The target is a bacterial DUF3795 domain-containing protein.

Target sequence: MICEVIKIGMDCPFMSKKGCGYNGGKCYPVIERCKGCERVKVFPAGEFCIACPDPDSKWAGRDCNLATHIVKEKSKEPVKEMNPLKASKRKAAGKH

Starting minibinder: PSLEEILREIESASPEKAMYIALYAIMQFYGDDYMDEIIDELAKALVRRGVSKKTLRKWARYMEENMESYSEIMRERVRAFMSVLRRAEKYLQ

Predicted complex (target, then binder):
Amino acid sequence: MICEVIKIGMDCPFMSKKGCGYNGGKCYPVIERCKGCERVKVFPAGEFCIACPDPDSKWAGRDCNLATHIVKEKSKEPVKEMNPLKASKRKAAGKH
Amino acid sequence: PSLEEILREIESASPEKAMYIALYAIMQFYGDDYMDEIIDELAKALVRRGVSKKTLRKWARYMEENMESYSEIMRERVRAFMSVLRRAEKYLQ
């Protein structure tokens, strides 16, 4: 449904007749690291990412995988533990 | 927020809110190496929360009716979310 809250005019799956179902209608604006990305659009309330509602979380511990404005060298070995379920699954190389 | 935290939020929220939290998870994690596992875990979380087949079908119909109006980027994410819904419905059979 067409957003009437933050990303006004964009068709968004969070938008319904009852309003936006995400975070009380409060998408988070882009952060400084997002500046220059093609997915950033200007709306009345500021600059927002058209791909995700929470840009800051996309940069937590790594570069955003959707960024178009930086040279991403994401091949760096992760030094942080992943979710134990995810880590275990990767090591086992499969499901049941 | 981590996937684990999101799964816990789904299981403690109302069934309707759980659907929005699952949608949020898809929007945030789309493109990750373990996308298939994320879809499966979200589907299981919705089932554990008690989301009904009727709710799953209602949301799937809504997404399908709006599919062509979404941007290309958004359609990809909505398709992944619909995979969650289909998986959850399958678990309820």

All structures and binding outcomes here are computational predictions, not measurements.

## Trial 1: position 86

The edit p.Arg86Lys leaves predicted affinity essentially unchanged. Neither side chain makes lasting contact with the target from this spot in binder helix 5, and the positive charge is preserved. The starting design remains the running best.

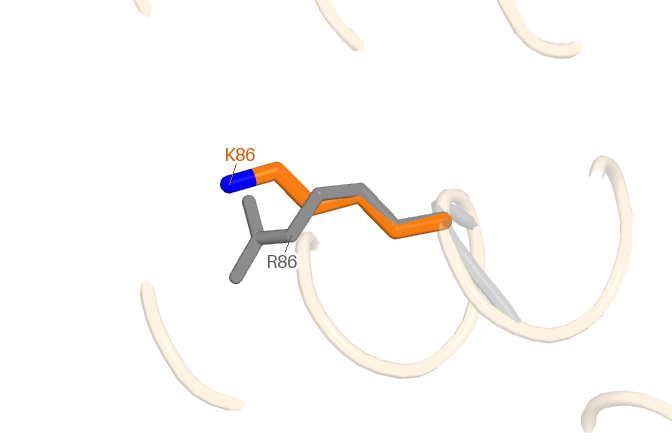
The p.Arg86Lys site, with the old side chain in gray overlaid on the new in orange; target residues, blue in close-ups, are too distant to appear. These views use one predicted model apiece and draw its polar contacts as dashes; the text goes by what most predictions agree on, which may be fewer bonds.

## Trial 2: position 74

With p.Met74His, predicted affinity increases. Methionine in binder helix 5 simply rests against target Pro13. Histidine keeps that contact and adds hydrogen bonds to the target's Asp11 side chain and the backbone of Asp11 and Ile50. Its ring nitrogens probably satisfy polar groups that methionine cannot. The edit is carried forward.

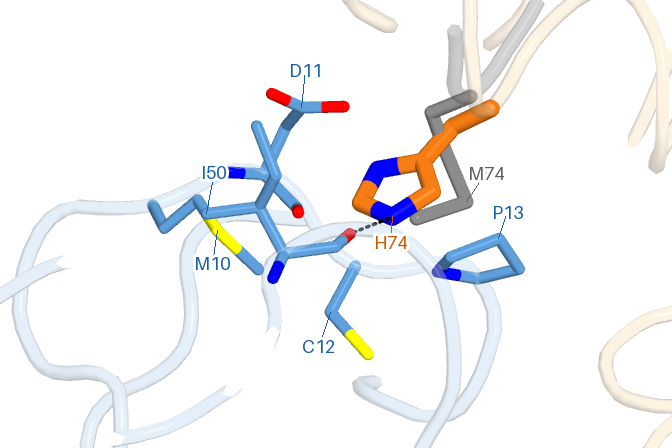
The p.Met74His site with target Met10, Asp11, Cys12, Pro13 and Ile50.

## Trial 3: position 24

The p.Tyr24Ala variant outperforms the running best in silico and replaces it. Tyrosine in binder helix 2 touches target Phe14, Tyr22, Pro53 and Asp54, hydrogen-bonding to the last. Alanine reaches only Phe14 and Tyr22, but binder Tyr20 now meets target Phe14, and binder Met27 meets target Pro53. Removing the ring may let the helix settle better against this hydrophobic patch.

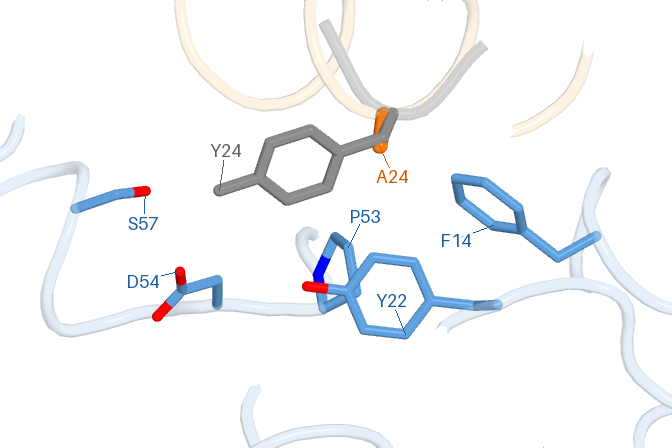
The p.Tyr24Ala site with target Phe14, Tyr22, Pro53, Asp54 and Ser57.

## Trial 4: position 24

The edit p.Ala24Val is computed to be strongly unfavorable and is dropped. Alanine fits against target Phe14 and Tyr22, whereas with valine the binder cannot be placed reliably. Size alone is an unlikely cause, since the larger tyrosine is accommodated. Valine's branching next to the backbone may crowd the site or strain the helix.

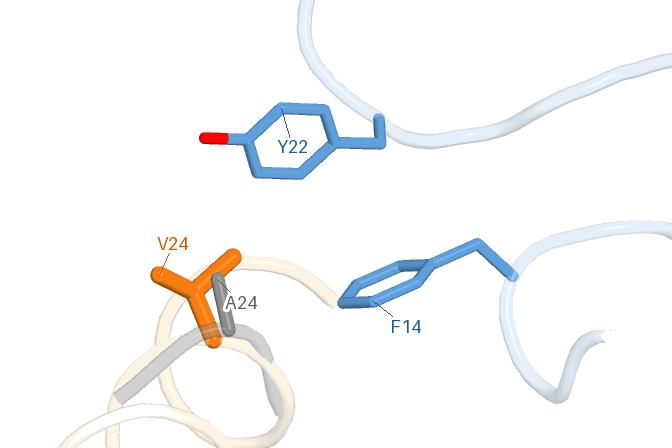
The p.Ala24Val site beside target Phe14 and Tyr22.

## Trial 5: positions 20 and 31

Combining p.Tyr20Arg and p.Gly31Leu lowers predicted affinity sharply, and neither is kept. Binder Tyr20 lies against target Phe14 and Gly21; arginine hydrogen-bonds to the Gly21 backbone but gives up Phe14. Binder position 31 only grazes target Asn65 either way. Lost aromatic packing or the removal of a flexible loop glycine could be responsible.

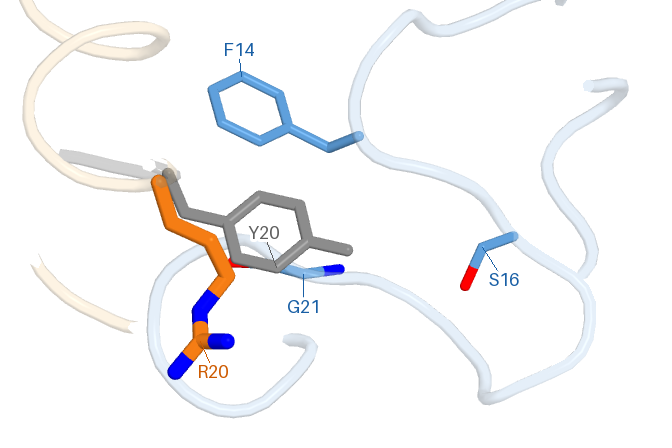
The p.Tyr20Arg site with target Phe14, Ser16 and Gly21.

## Trial 6: positions 1 and 38

Together, p.Pro1Arg and p.Ile38Val are computed to be about neutral, so the running best stands. The binder's first residue loses a glancing contact with target Asp54, and position 38 has no consistent partner before or after. Both appear peripheral in this design.

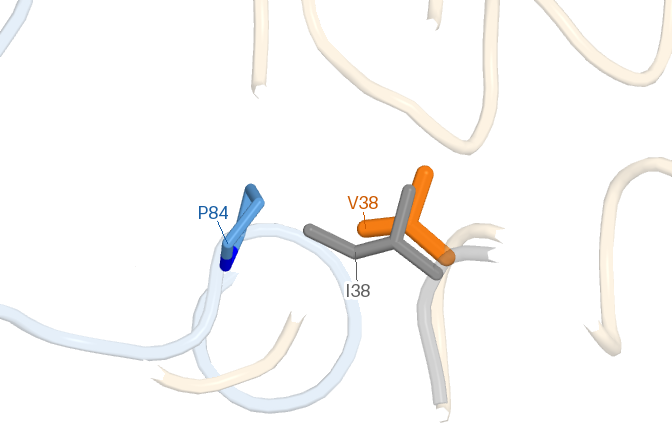
The p.Ile38Val site near target Pro84.

## Trial 7: position 24

Predicted affinity is far lower with p.Ala24Glu, and alanine stays. No dependable bound arrangement emerges, so the new contacts are unknown. Plausibly, a charged carboxylate is costly to bury where alanine meets the rings of target Phe14 and Tyr22.

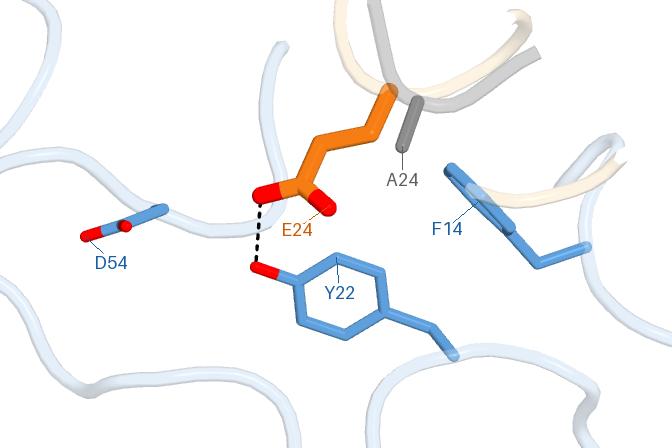
The p.Ala24Glu site with target Phe14, Tyr22 and Asp54.

## Trial 8: positions 66 and 77

The pair p.Asn66Arg and p.Arg77Gln is computed to be favorable, and both join the running best. Binder position 77 trades contact with target Leu66 for a hydrogen bond to the target's Ala51 backbone, a good match for an amide. Binder position 66, previously unengaged, just brushes target Met1. Binder Met27 also gains contacts with target Pro13, Cys52 and Lys58. Glutamine looks the likelier contributor, but neither edit is tested alone.

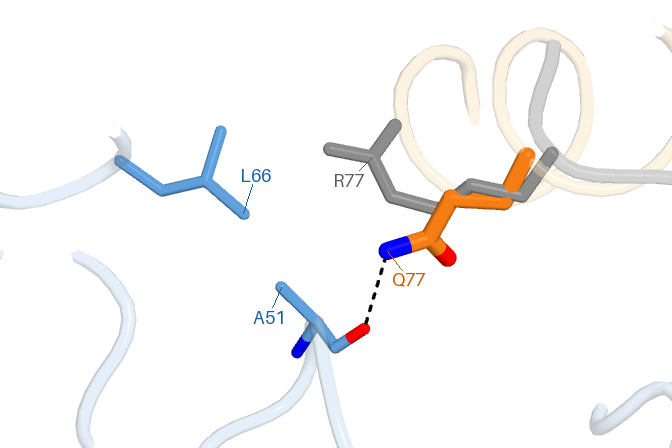
The p.Arg77Gln site with target Ala51 and Leu66.

## Trial 9: positions 3, 17, 32 and 68

Predicted affinity increases with p.Leu3Val, p.Lys17Thr, p.Asp32Glu and p.Glu68Asn, and all are carried forward. Where binder Leu3 only skims target Leu85, valine sits against both Pro84 and Leu85, and binder Ile38 now reaches Leu85 too. Binder Glu32 preserves aspartate's salt bridge to target Arg62 and hydrogen bond to Asn65. Binder positions 17 and 68 stay off the interface. Better hydrophobic packing may explain the gain, though no single edit can be credited.

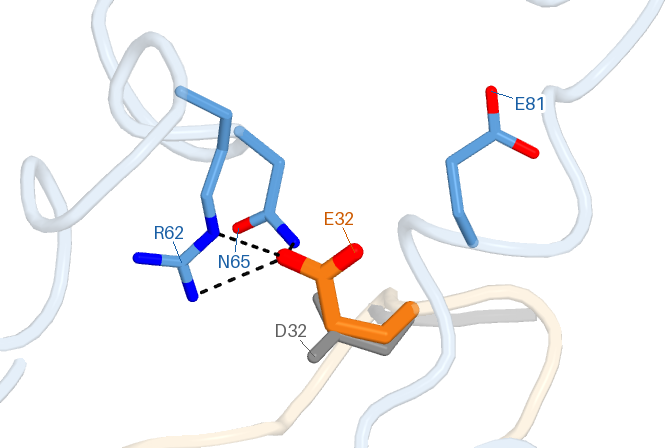
The p.Asp32Glu site with target Arg62, Asn65 and Glu81.

## Trial 10: positions 23, 34, 37 and 74

A design with p.Leu23Tyr, p.Tyr34Phe, p.Glu37Asp and p.His74Trp underperforms badly in silico and is discarded. In the running best, binder Leu23 covers target Pro13 and Phe14, while binder His74 bonds to the target backbone at Asp11 and Ile50. Binder Tyr34 and Glu37 engage the target around Asn83. The variant yields no trustworthy complex. Larger rings may overcrowd the area around target Pro13, but the edits' effects cannot be separated.

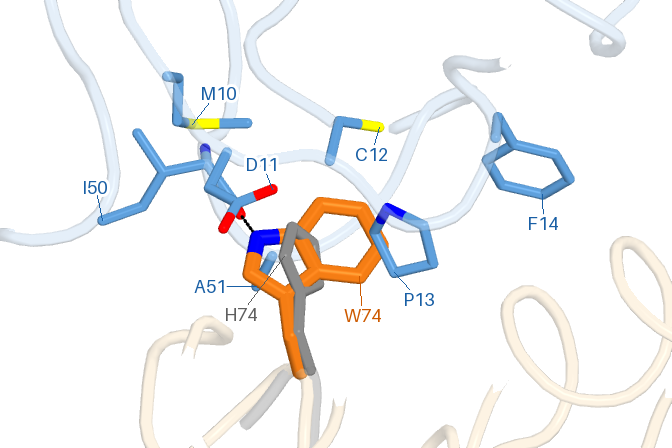
The p.His74Trp site with target Met10 through Phe14, Ile50 and Ala51.

## Trial 11: positions 3, 24, 30 and 70

With p.Val3Leu, p.Ala24Tyr, p.Tyr30Leu and p.Tyr70Lys, predicted affinity decreases steeply, and none is retained. Binder Leu3 lets go of target Pro84 and Leu85. Binder Tyr24 hydrogen-bonds to target Asp54 and Ser57 but loses Phe14, and the binder backbone at position 30 loses its bond to target Lys58. Binder Lys70 hardly reaches target Asp11, whereas tyrosine covers Asp11 and Pro13. These scattered losses seem to outweigh the new hydrogen bonds.

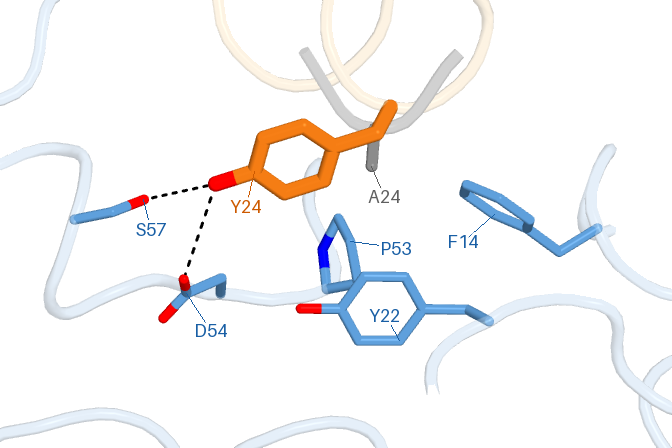
The p.Ala24Tyr site with target Phe14, Tyr22, Pro53, Asp54 and Ser57.

## Trial 12: position 77

On its own, p.Gln77Val is computed to be highly unfavorable, so glutamine stays. Valine cannot replace glutamine's hydrogen bond to the backbone of target Ala51 and finds no stable partner. Binder Met27 picks up target Ala51 but leaves Pro13 and Phe14, suggesting that position 77 also influences neighboring packing.

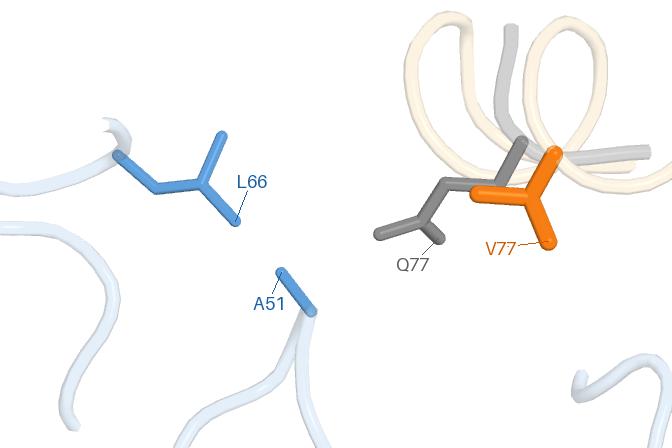
The p.Gln77Val site near target Ala51 and Leu66.

## Trial 13: positions 20, 27, 37 and 69

The set p.Tyr20Met, p.Met27Gln, p.Glu37Leu and p.Ser69Arg gives much lower predicted affinity and is not adopted. Binder Met20 keeps tyrosine's partners, target Phe14 and Gly21, but the more polar binder Gln27 loses target Pro13. Binder Leu37 touches target Ser88 instead of Asn83 and Lys86, forfeiting a hydrogen bond, and binder Arg69 lacks serine's bond to target Asp11. Any of these changes could contribute.

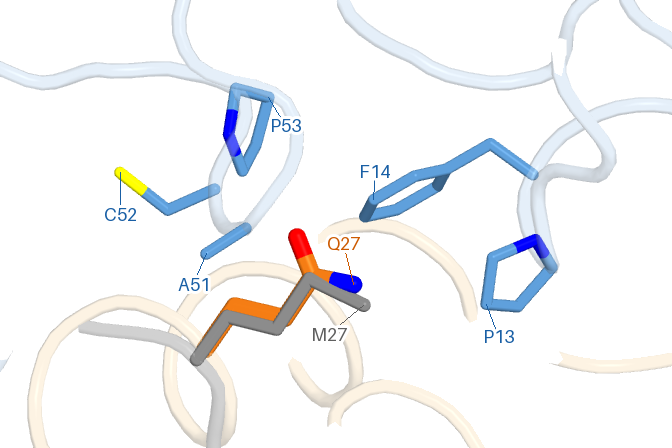
The p.Met27Gln site with target Pro13, Phe14, Ala51, Cys52 and Pro53.

## Trial 14: position 70

The p.Tyr70Arg variant underperforms in silico by a wide margin, leaving the running best in place. Tyrosine in this binder loop lies against target Asp11 and Pro13, while arginine makes only marginal contact with Asp11 and no salt bridge. Despite the nearby negative charge, the site appears to prefer a broad packing surface to a flexible cation.

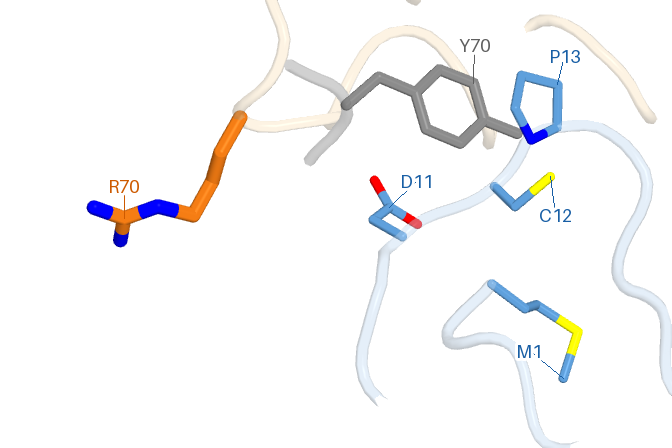
The p.Tyr70Arg site with target Met1, Asp11, Cys12 and Pro13.

## Trial 15: position 28

Predicted affinity decreases greatly with p.Gln28Tyr, which is dropped. Like glutamine, tyrosine touches target Ser57 and bonds through its backbone to target Lys58, but its backbone no longer bonds to target Arg62. Neighboring binder Met27 loses target Cys52 and Lys58. The bulky ring may displace the end of binder helix 2.

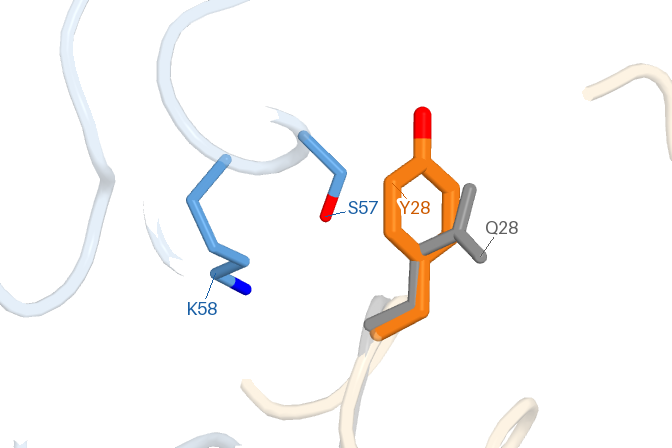
The p.Gln28Tyr site beside target Ser57 and Lys58.

## Trial 16: position 77

The edit p.Gln77Ile is computed to be strongly unfavorable and is not kept. As with valine, the hydrogen bond from this position to target Ala51 disappears, and binder Met27 leaves target Pro13 and Phe14. A larger nonpolar side chain apparently cannot substitute for glutamine's reach and polar tip.

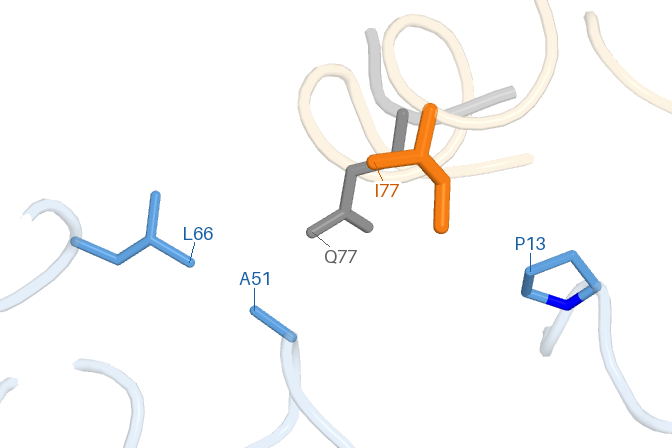
The p.Gln77Ile site with target Pro13, Ala51 and Leu66.

## Final design and target preferences

The overall best is the design from trial 9, whose predicted affinity is far higher than the starting design's and whose interface is modelled with confidence. It carries p.Leu3Val, p.Lys17Thr, p.Tyr24Ala, p.Asp32Glu, p.Asn66Arg, p.Glu68Asn, p.Met74His and p.Arg77Gln.

Final sequence: PSVEEILREIESASPETAMYIALAAIMQFYGEDYMDEIIDELAKALVRRGVSKKTLRKWARYMEERMNSYSEIHREQVRAFMSVLRRAEKYLQ

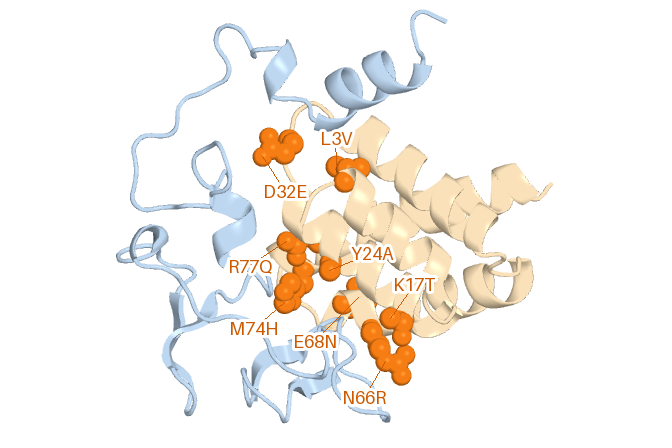
The final complex, with the target pale blue, the binder pale orange and side chains that differ from the start as orange spheres.

The predictions favor a binder that covers target Pro13 and Phe14 with nonpolar and aromatic side chains, here Tyr20, Leu23, Met27, Tyr70 and Val78, with a small alanine at position 24. Beside that patch, they favor side chains that hydrogen-bond to the target backbone: binder His74 to Asp11 and Ile50, and binder Gln77 to Ala51. Glutamine also suits binder position 28, next to target Ser57. Support is less direct for a compact hydrophobic residue at binder position 3, against target Pro84 and Leu85, and an acid at position 32, facing target Arg62, because these change only alongside other edits.

In the binder, the predictions argue against valine or glutamate at 24, tyrosine at 28, arginine at 70, and branched nonpolar residues at 77.